The starting design is a helical minibinder of 77 residues, and the model cannot place it with confidence on its target, a minor capsid protein from Bacillaceae. Every structure and outcome here is a computed prediction, untested by experiment.

Target: MVKPIPKNLLIHTVTHEPYEEGGGWDEPESSEPVTIERVLVQPASALRRNSNADRIEAENVLFVDRANSSAFPDIKAKDTVKFDGKSHEVHKVNKQYAFGPKPHHIEVELV

Starting binder: DEEDKEEYNYYMFLFKEYLDDLFKKFGDEKLKKRLIAVVARKYKSAESLADFAEKFEKAINSTDDPKEYIKEFVKNN

Backbone model:
Amino acid sequence: MVKPIPKNLLIHTVTHEPYEEGGGWDEPESSEPVTIERVLVQPASALRRNSNADRIEAENVLFVDRANSSAFPDIKAKDTVKFDGKSHEVHKVNKQYAFGPKPHHIEVELV
Amino acid sequence: DEEDKEEYNYYMFLFKEYLDDLFKKFGDEKLKKRLIAVVARKYKSAESLADFAEKFEKAINSTDDPKEYIKEFVKNN
């Protein structure tokens, strides 16, 4: 069972912007961006030193918590995440479960 | 101690959400509230609550009649 992220670590704010590939023929605009408070952004290098995460090819990993973050959007590959004035592309989303069919947090690999 | 309370509340949140989804099939709000009350009374630490919730989910997935399983659990506790 994966333990929850301690609430006091969720100190960052990001903006999630959905990718709009499918909107070209019937809609010029994508879904609305969502600001997500109480998230955690960590450099991937820190994660590789402390875990068996050598396969992470991203520069940063974003942690979004279903219970404690201000939103829990359906983040998908190719979406954009803005953090600290920089835009990052979502490379991969890893869902983390305890019990039940819904993840309690996600780990978003950013490039 | 404060950390255990935070974890307990987190697992209780997950458990309540799991029950909300499960009880959409049953439509028995009274039974759900009684189950939550029993669990909150029996399991006081984050570790014990998480261990129970995991075993509870396995039991629900294994039984042919989840609602009856829950009724028996509440009745016996």
């Amino acid at each position: 069972m994966v333990k929850p992220i301690p609430k006091n670590l969720l100190i960052h704010t990001v903006t999630h912007e959905p990718y709009e590939e499918g909107g070209g023929w019937d809609e010029p605009e994508s879904s609305e961006p969502v600001t997500i408070e109480r998230v955690l952004v960590q450099p991937a290098s820190a994660l590789r030193r402390n875990s068996n995460a050598d396969r992470i090819e991203a520069e940063n990993v974003l942690f979004v918590d279903r219970a404690n973050s201000s939103a829990f959007p359906d983040i998908k590959a190719k979406d954009t995440v803005k953090f600290d004035g920089k835009s990052h592309e979502v490379h991969k989303v890893n869902k983390q479960y305890a019990f039940g069919p819904k993840p309690h947090h996600i780990e978003v690999e950013l490039v | 101690d404060e950390e255990d309370k935070e974890e307990y509340n987190y697992y209780m949140f997950l458990f309540k959400e799991y029950l909300d989804d499960l009880f959409k099939k049953f439509g028995d709000e009274k039974l759900k509230k009684r189950l939550i009350a029993v669990v909150a009374r029996k399991y006081k630490s984050a570790e014990s609550l998480a261990d129970f919730a995991e075993k509870f989910e396995k039991a629900i997935n294994s039984t042919d009649d989840p609602k009856e399983y829950i009724k028996e659990f509440v009745k016996n506790n």

Each step makes one or two substitutions in the parent, the best binder so far, and is judged against it.

How would you characterise the effect of glutamate 17 to tryptophan, in the binder's first helix? Predicted binding is impaired. Neither the acid nor the large aromatic ring gives a reliable pose, so contacts cannot say why.

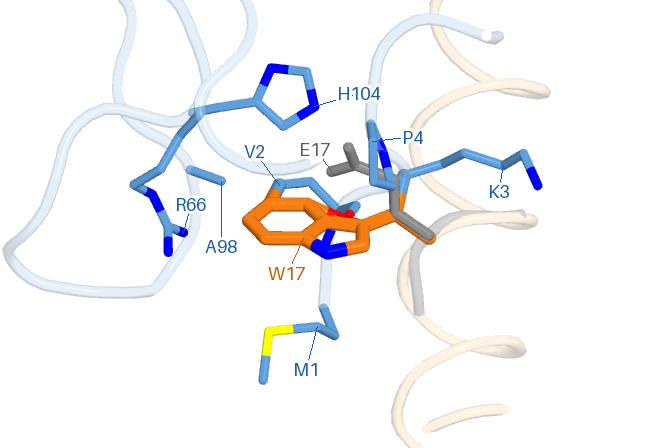
Glutamate 17 to tryptophan, overlaid near target Met1, Pro4, Arg66 and His104, with the old side chain gray, the new one orange and target residues blue. In every panel, a dashed line is a polar contact in that particular model; the text follows the consensus of the predictions, so the two can differ.

True or false: glutamate 17 to lysine, with alanine 50 to valine in the third helix, costs the binder some binding? True, the model predicts a loss. One substitution reverses a charge and the other adds nonpolar bulk, but the pose stays uncertain and their effects cannot be separated.

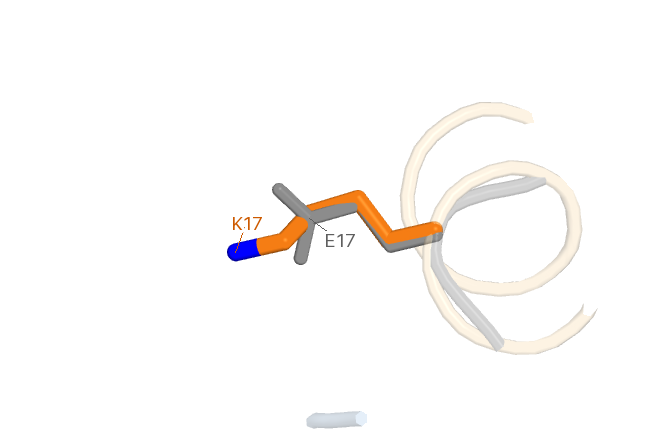
Glutamate 17 to lysine, overlaid, with no target residue close enough to draw.

Would you keep or drop tyrosine 10 to arginine, in the first helix? Drop it; computed binding suffers. A flexible, positive side chain replaces the ring, with no settled interface to interpret before or after.

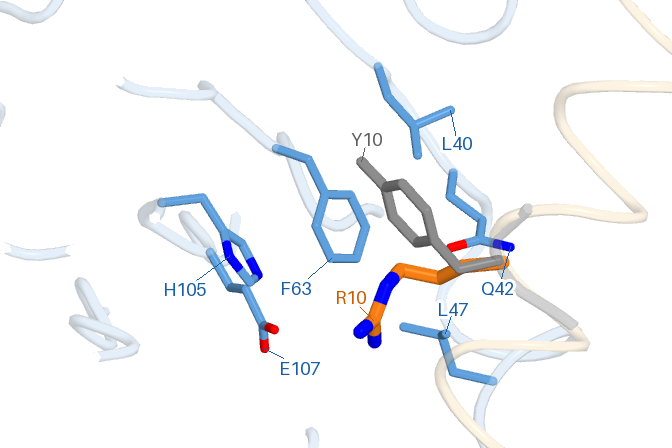
Tyrosine 10 to arginine, overlaid near target Leu40, Gln42, Phe63 and Glu107.

What does tyrosine 10 to leucine do? It weakens predicted binding. The pose is still unresolved, but since both leucine and arginine fall short, tyrosine's ring or hydroxyl may matter.

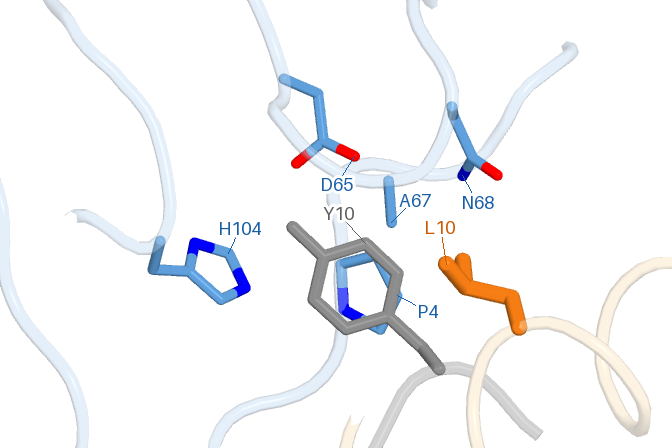
Tyrosine 10 to leucine, with target Pro4, Asp65, Ala67 and His104.

Could you say whether glutamate 17 to aspartate is likely to hurt the interaction? No, it is predicted to help, and this variant becomes the parent. A well-defined pose appears, in which the binder's Asp17 forms salt bridges with target Arg66 and Lys102. Glutamate carries the same charge, so the shorter side chain presumably holds its carboxylate in a better position between these basic loop residues.

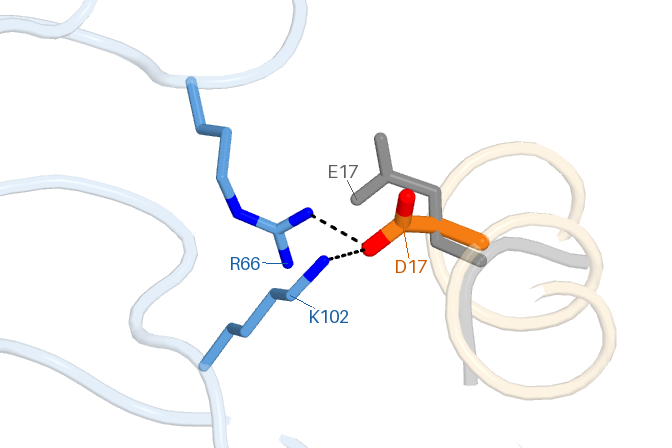
Glutamate 17 to aspartate, with target Arg66 and Lys102.

Do aspartate 17 to threonine and alanine 53 to glycine, in the third helix, together make a stronger binder or a weaker one? A much weaker one, by prediction, with no dependable pose. Threonine lacks the charge for the salt bridges. Glycine removes the methyl group resting on target Phe99 and can loosen a helix. Either could be responsible.

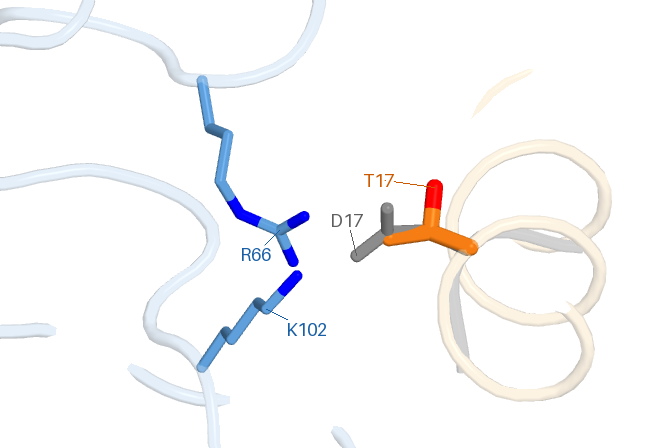
Aspartate 17 to threonine, overlaid on the parent's pose, with target Arg66 and Lys102.

How would you describe the effect of phenylalanine 13 to serine, in the first helix? Modelled binding is severely impaired. The parent's ring lies against target Ala67, and with serine the binder no longer docks convincingly. A small polar group probably cannot cover that nonpolar spot.

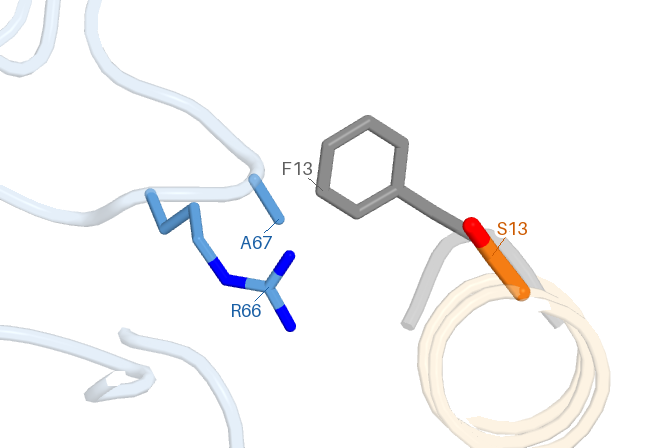
Phenylalanine 13 to serine, with target Arg66 and Ala67.

True or false: glutamate 6 to serine plus leucine 14 to valine, both in the first helix, sacrifices binding? True, a large loss is predicted, and the pose becomes uncertain. In the parent, Glu6 hydrogen-bonds to the backbone of target Lys7, while Leu14 nestles against target Phe99 and His104. Both replacements are shorter and may fail to reach, though neither is tested alone.

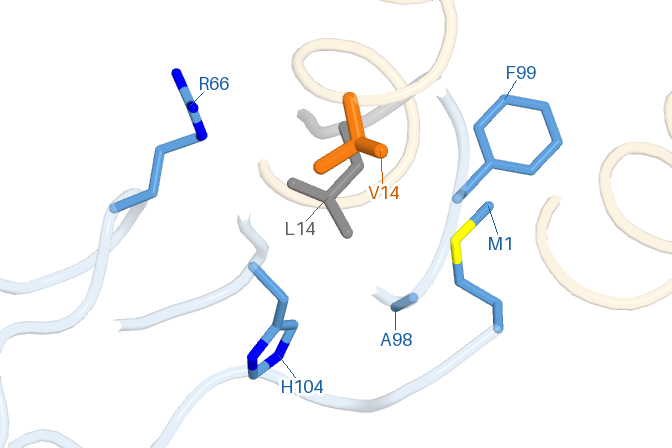
Leucine 14 to valine, with target Ala98, Phe99 and His104.

Would you keep alanine 50 to valine combined with glutamate 54 to glutamine, both in the third helix? Keep them; predicted binding improves, and both pass into the new parent. The binder's Val50 retains alanine's contact with target Met1 and also reaches Phe99. Its residue 54 trades contact with Met1 for a hydrogen bond to the backbone of target Ala98, plausibly because an amide can donate where a carboxylate cannot. The binder's Tyr11 also gains a hydrogen bond to the backbone of target Val2. The credit belongs to the pair.

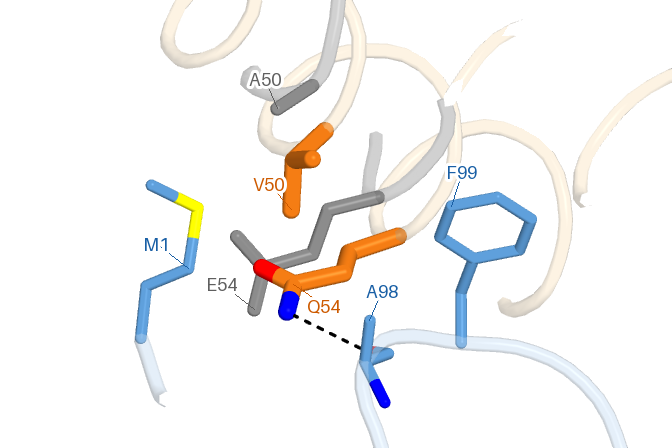
Alanine 50 to valine and glutamate 54 to glutamine, with target Met1, Ala98 and Phe99.

What happens with aspartate 17 to tryptophan and glutamine 54 to valine? Computed binding weakens sharply, and the model loses track of the pose. Tryptophan cannot form the salt bridges to target Arg66 and Lys102, and valine's side chain cannot hydrogen-bond to target Ala98. Both losses may contribute.

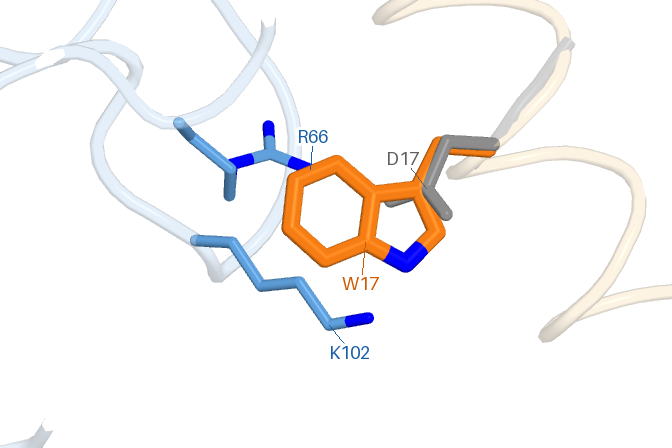
Aspartate 17 to tryptophan, overlaid on the parent's pose, with target Arg66 and Lys102.

Is tyrosine 10 to arginine, alongside leucine 14 to asparagine, likely to hurt? Yes, the predicted damage is large, and no clear pose survives. The parent's Tyr10 sits against target Pro4, Asp65, Ala67 and His104, hydrogen-bonding to Asp65 and to both the side chain and backbone of His104. Arginine probably cannot copy that fit, while asparagine offers target Phe99 less nonpolar surface than leucine does. Their shares of the loss are unknown.

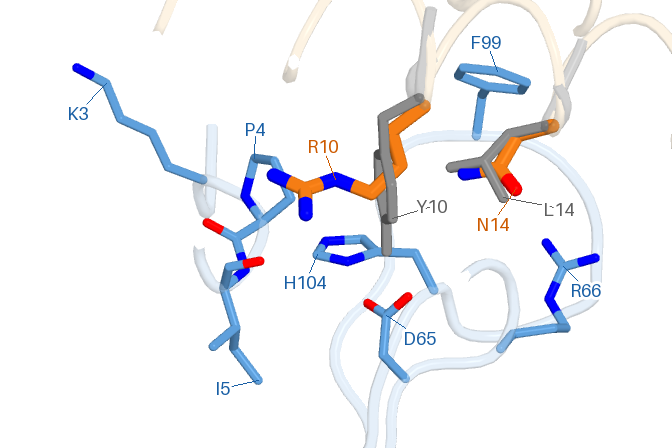
Tyrosine 10 to arginine and leucine 14 to asparagine, overlaid on the parent's pose, with target Pro4, Asp65, Phe99 and His104.

Is the leucine 14 to glutamine variant stronger than the parent, or weaker? Neither; it is predicted to bind about equally, so leucine stays. Glutamine gives up contact with target His104 but still leans on Phe99 and hydrogen-bonds to its backbone. Elsewhere, the binder's Glu7 leaves target Pro4, and its Tyr11 loses the bond to target Val2. Gains and losses appear to cancel.

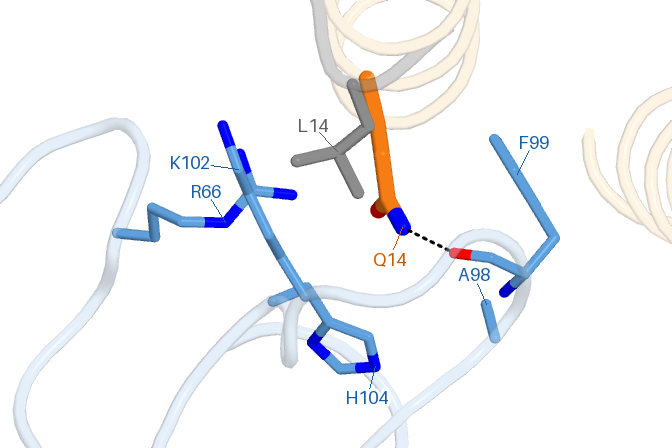
Leucine 14 to glutamine, with target Phe99, Lys102 and His104.

How would you characterise glutamate 47 to glutamine, in the third helix? Predicted binding is essentially unchanged, and the parent stands. Glutamate only grazes target Met1 and glutamine makes no lasting contact, so the charge seems to matter little here.

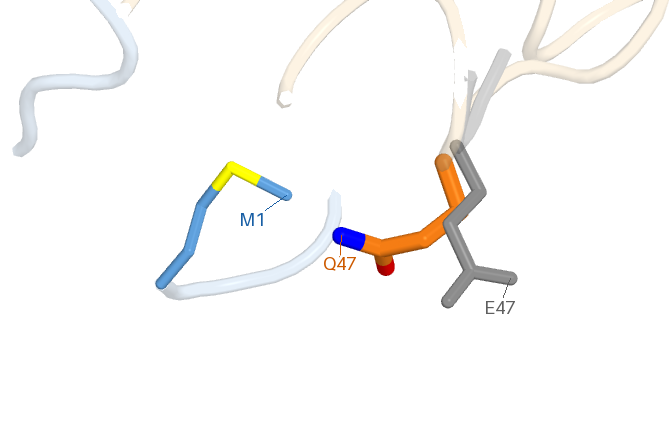
Glutamate 47 to glutamine, with target Met1.

True or false: leucine 14 to arginine costs binding? True, and the modelled loss is large. Leucine's fit against target Phe99 and His104 gives way to an uncertain pose. Since glutamine is tolerated, polarity alone is an unlikely cause; arginine may be too long, or be repelled by target Arg66 and Lys102.

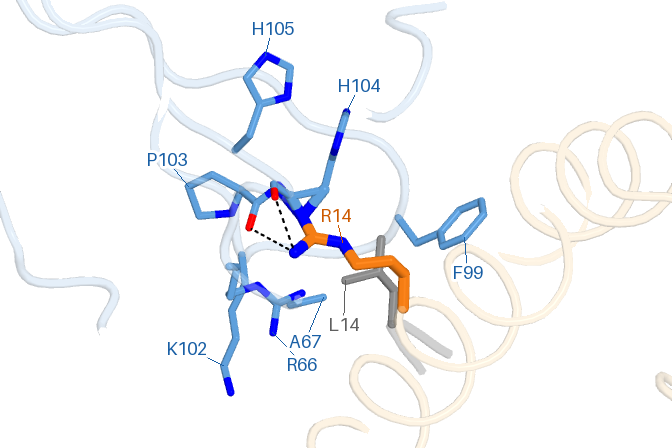
Leucine 14 to arginine, with target Arg66, Phe99, Lys102 and His104.

Would you keep or drop alanine 53 to lysine? Drop it; computed binding suffers badly and the docking becomes unreliable. The parent's alanine sits directly against target Phe99, which probably leaves little room for a long, charged side chain.

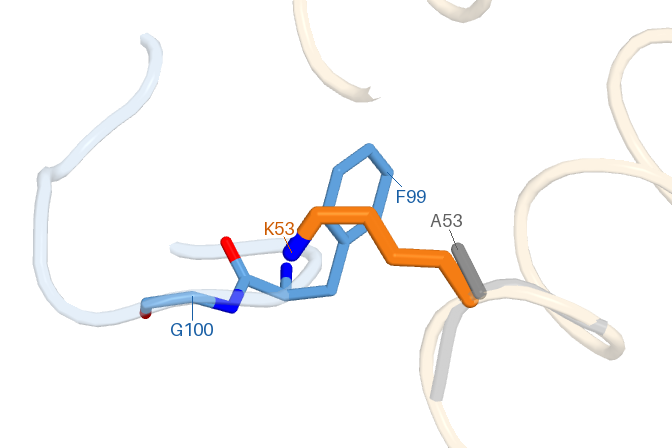
Alanine 53 to lysine, overlaid on the parent's pose, with target Phe99 and Gly100.

What does tyrosine 11 to tryptophan, in the first helix, do to binding? It greatly strengthens predicted binding and gives the new parent. Tyrosine touches target Met1, Pro4 and Ala98 and hydrogen-bonds to the backbone of Val2. Tryptophan lets go of Met1 and Val2, keeps Pro4 and Ala98, and adds Phe99 and His104. The binder's Tyr18 and Glu57 also settle onto target Phe99, while its Val50 moves off it. The broader ring seems to fill this largely nonpolar patch well enough to outweigh a lost hydrogen bond.

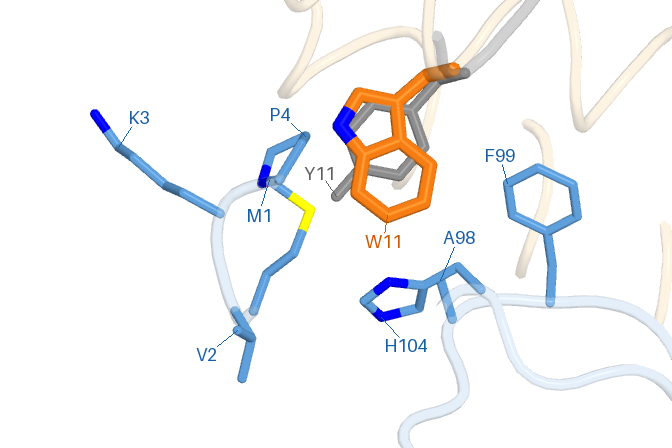
Tyrosine 11 to tryptophan, with target Met1, Val2, Pro4, Ala98, Phe99 and His104.

Might lysine 5 to arginine, in the first helix, with glutamate 72 to asparagine, in the fourth, harm the interaction? No, it is predicted to stay about the same, and neither is carried forward. Both positions lack any persistent contact with the target, before and after.

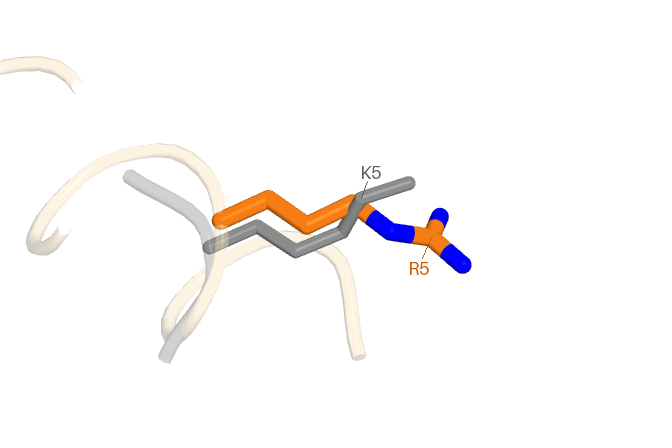
Lysine 5 to arginine, with no target residue close enough to draw.

The best design overall carries Trp11, Asp17, Val50 and Gln54. It has a confidently modelled interface and is predicted to bind far better than the start.

Final binder: DEEDKEEYNYWMFLFKDYLDDLFKKFGDEKLKKRLIAVVARKYKSAESLVDFAQKFEKAINSTDDPKEYIKEFVKNN

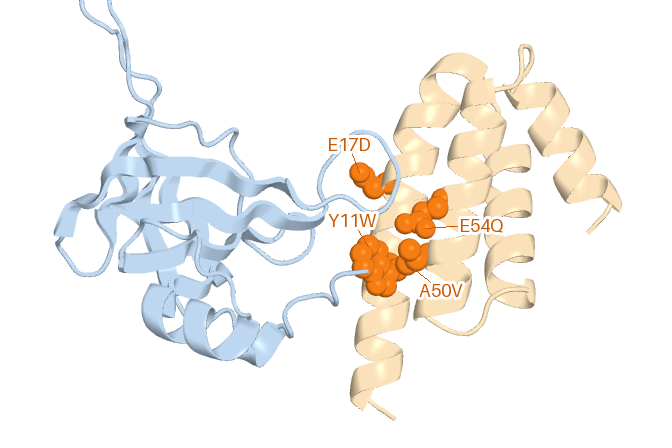
The final complex, with the target pale blue, the binder pale orange and side chains that differ from the start as orange spheres.

The predictions favor a binder whose first and third helices close around target Phe99 and the neighbouring surface. In the first helix, they favor tryptophan at 11 across target Pro4, Ala98, Phe99 and His104, tyrosine at 10 hydrogen-bonding to target Asp65 and His104, and phenylalanine at 13 over target Ala67. Binder position 14 suits an uncharged side chain of medium length, leucine or glutamine, with Phe15 and Tyr18 adding aromatic cover for target Phe99. The target's basic residues call for acids: aspartate at binder position 17 meets Arg66 and Lys102, and Asp21 also pairs with Lys102.

In the third helix, the predictions favor a small alanine at 53 and the pairing of Val50, against target Met1, with Gln54, bonded to the backbone of target Ala98. The binder's Glu57 and Glu6 hydrogen-bond to the target backbone at Gly100 and Lys7, respectively. The model argues against long positive side chains at binder positions 10, 14 and 53, against giving up the rings at 10 or 13, and against replacing Asp17, even with glutamate. The substitutions tried at binder positions 5, 47 and 72 make little predicted difference.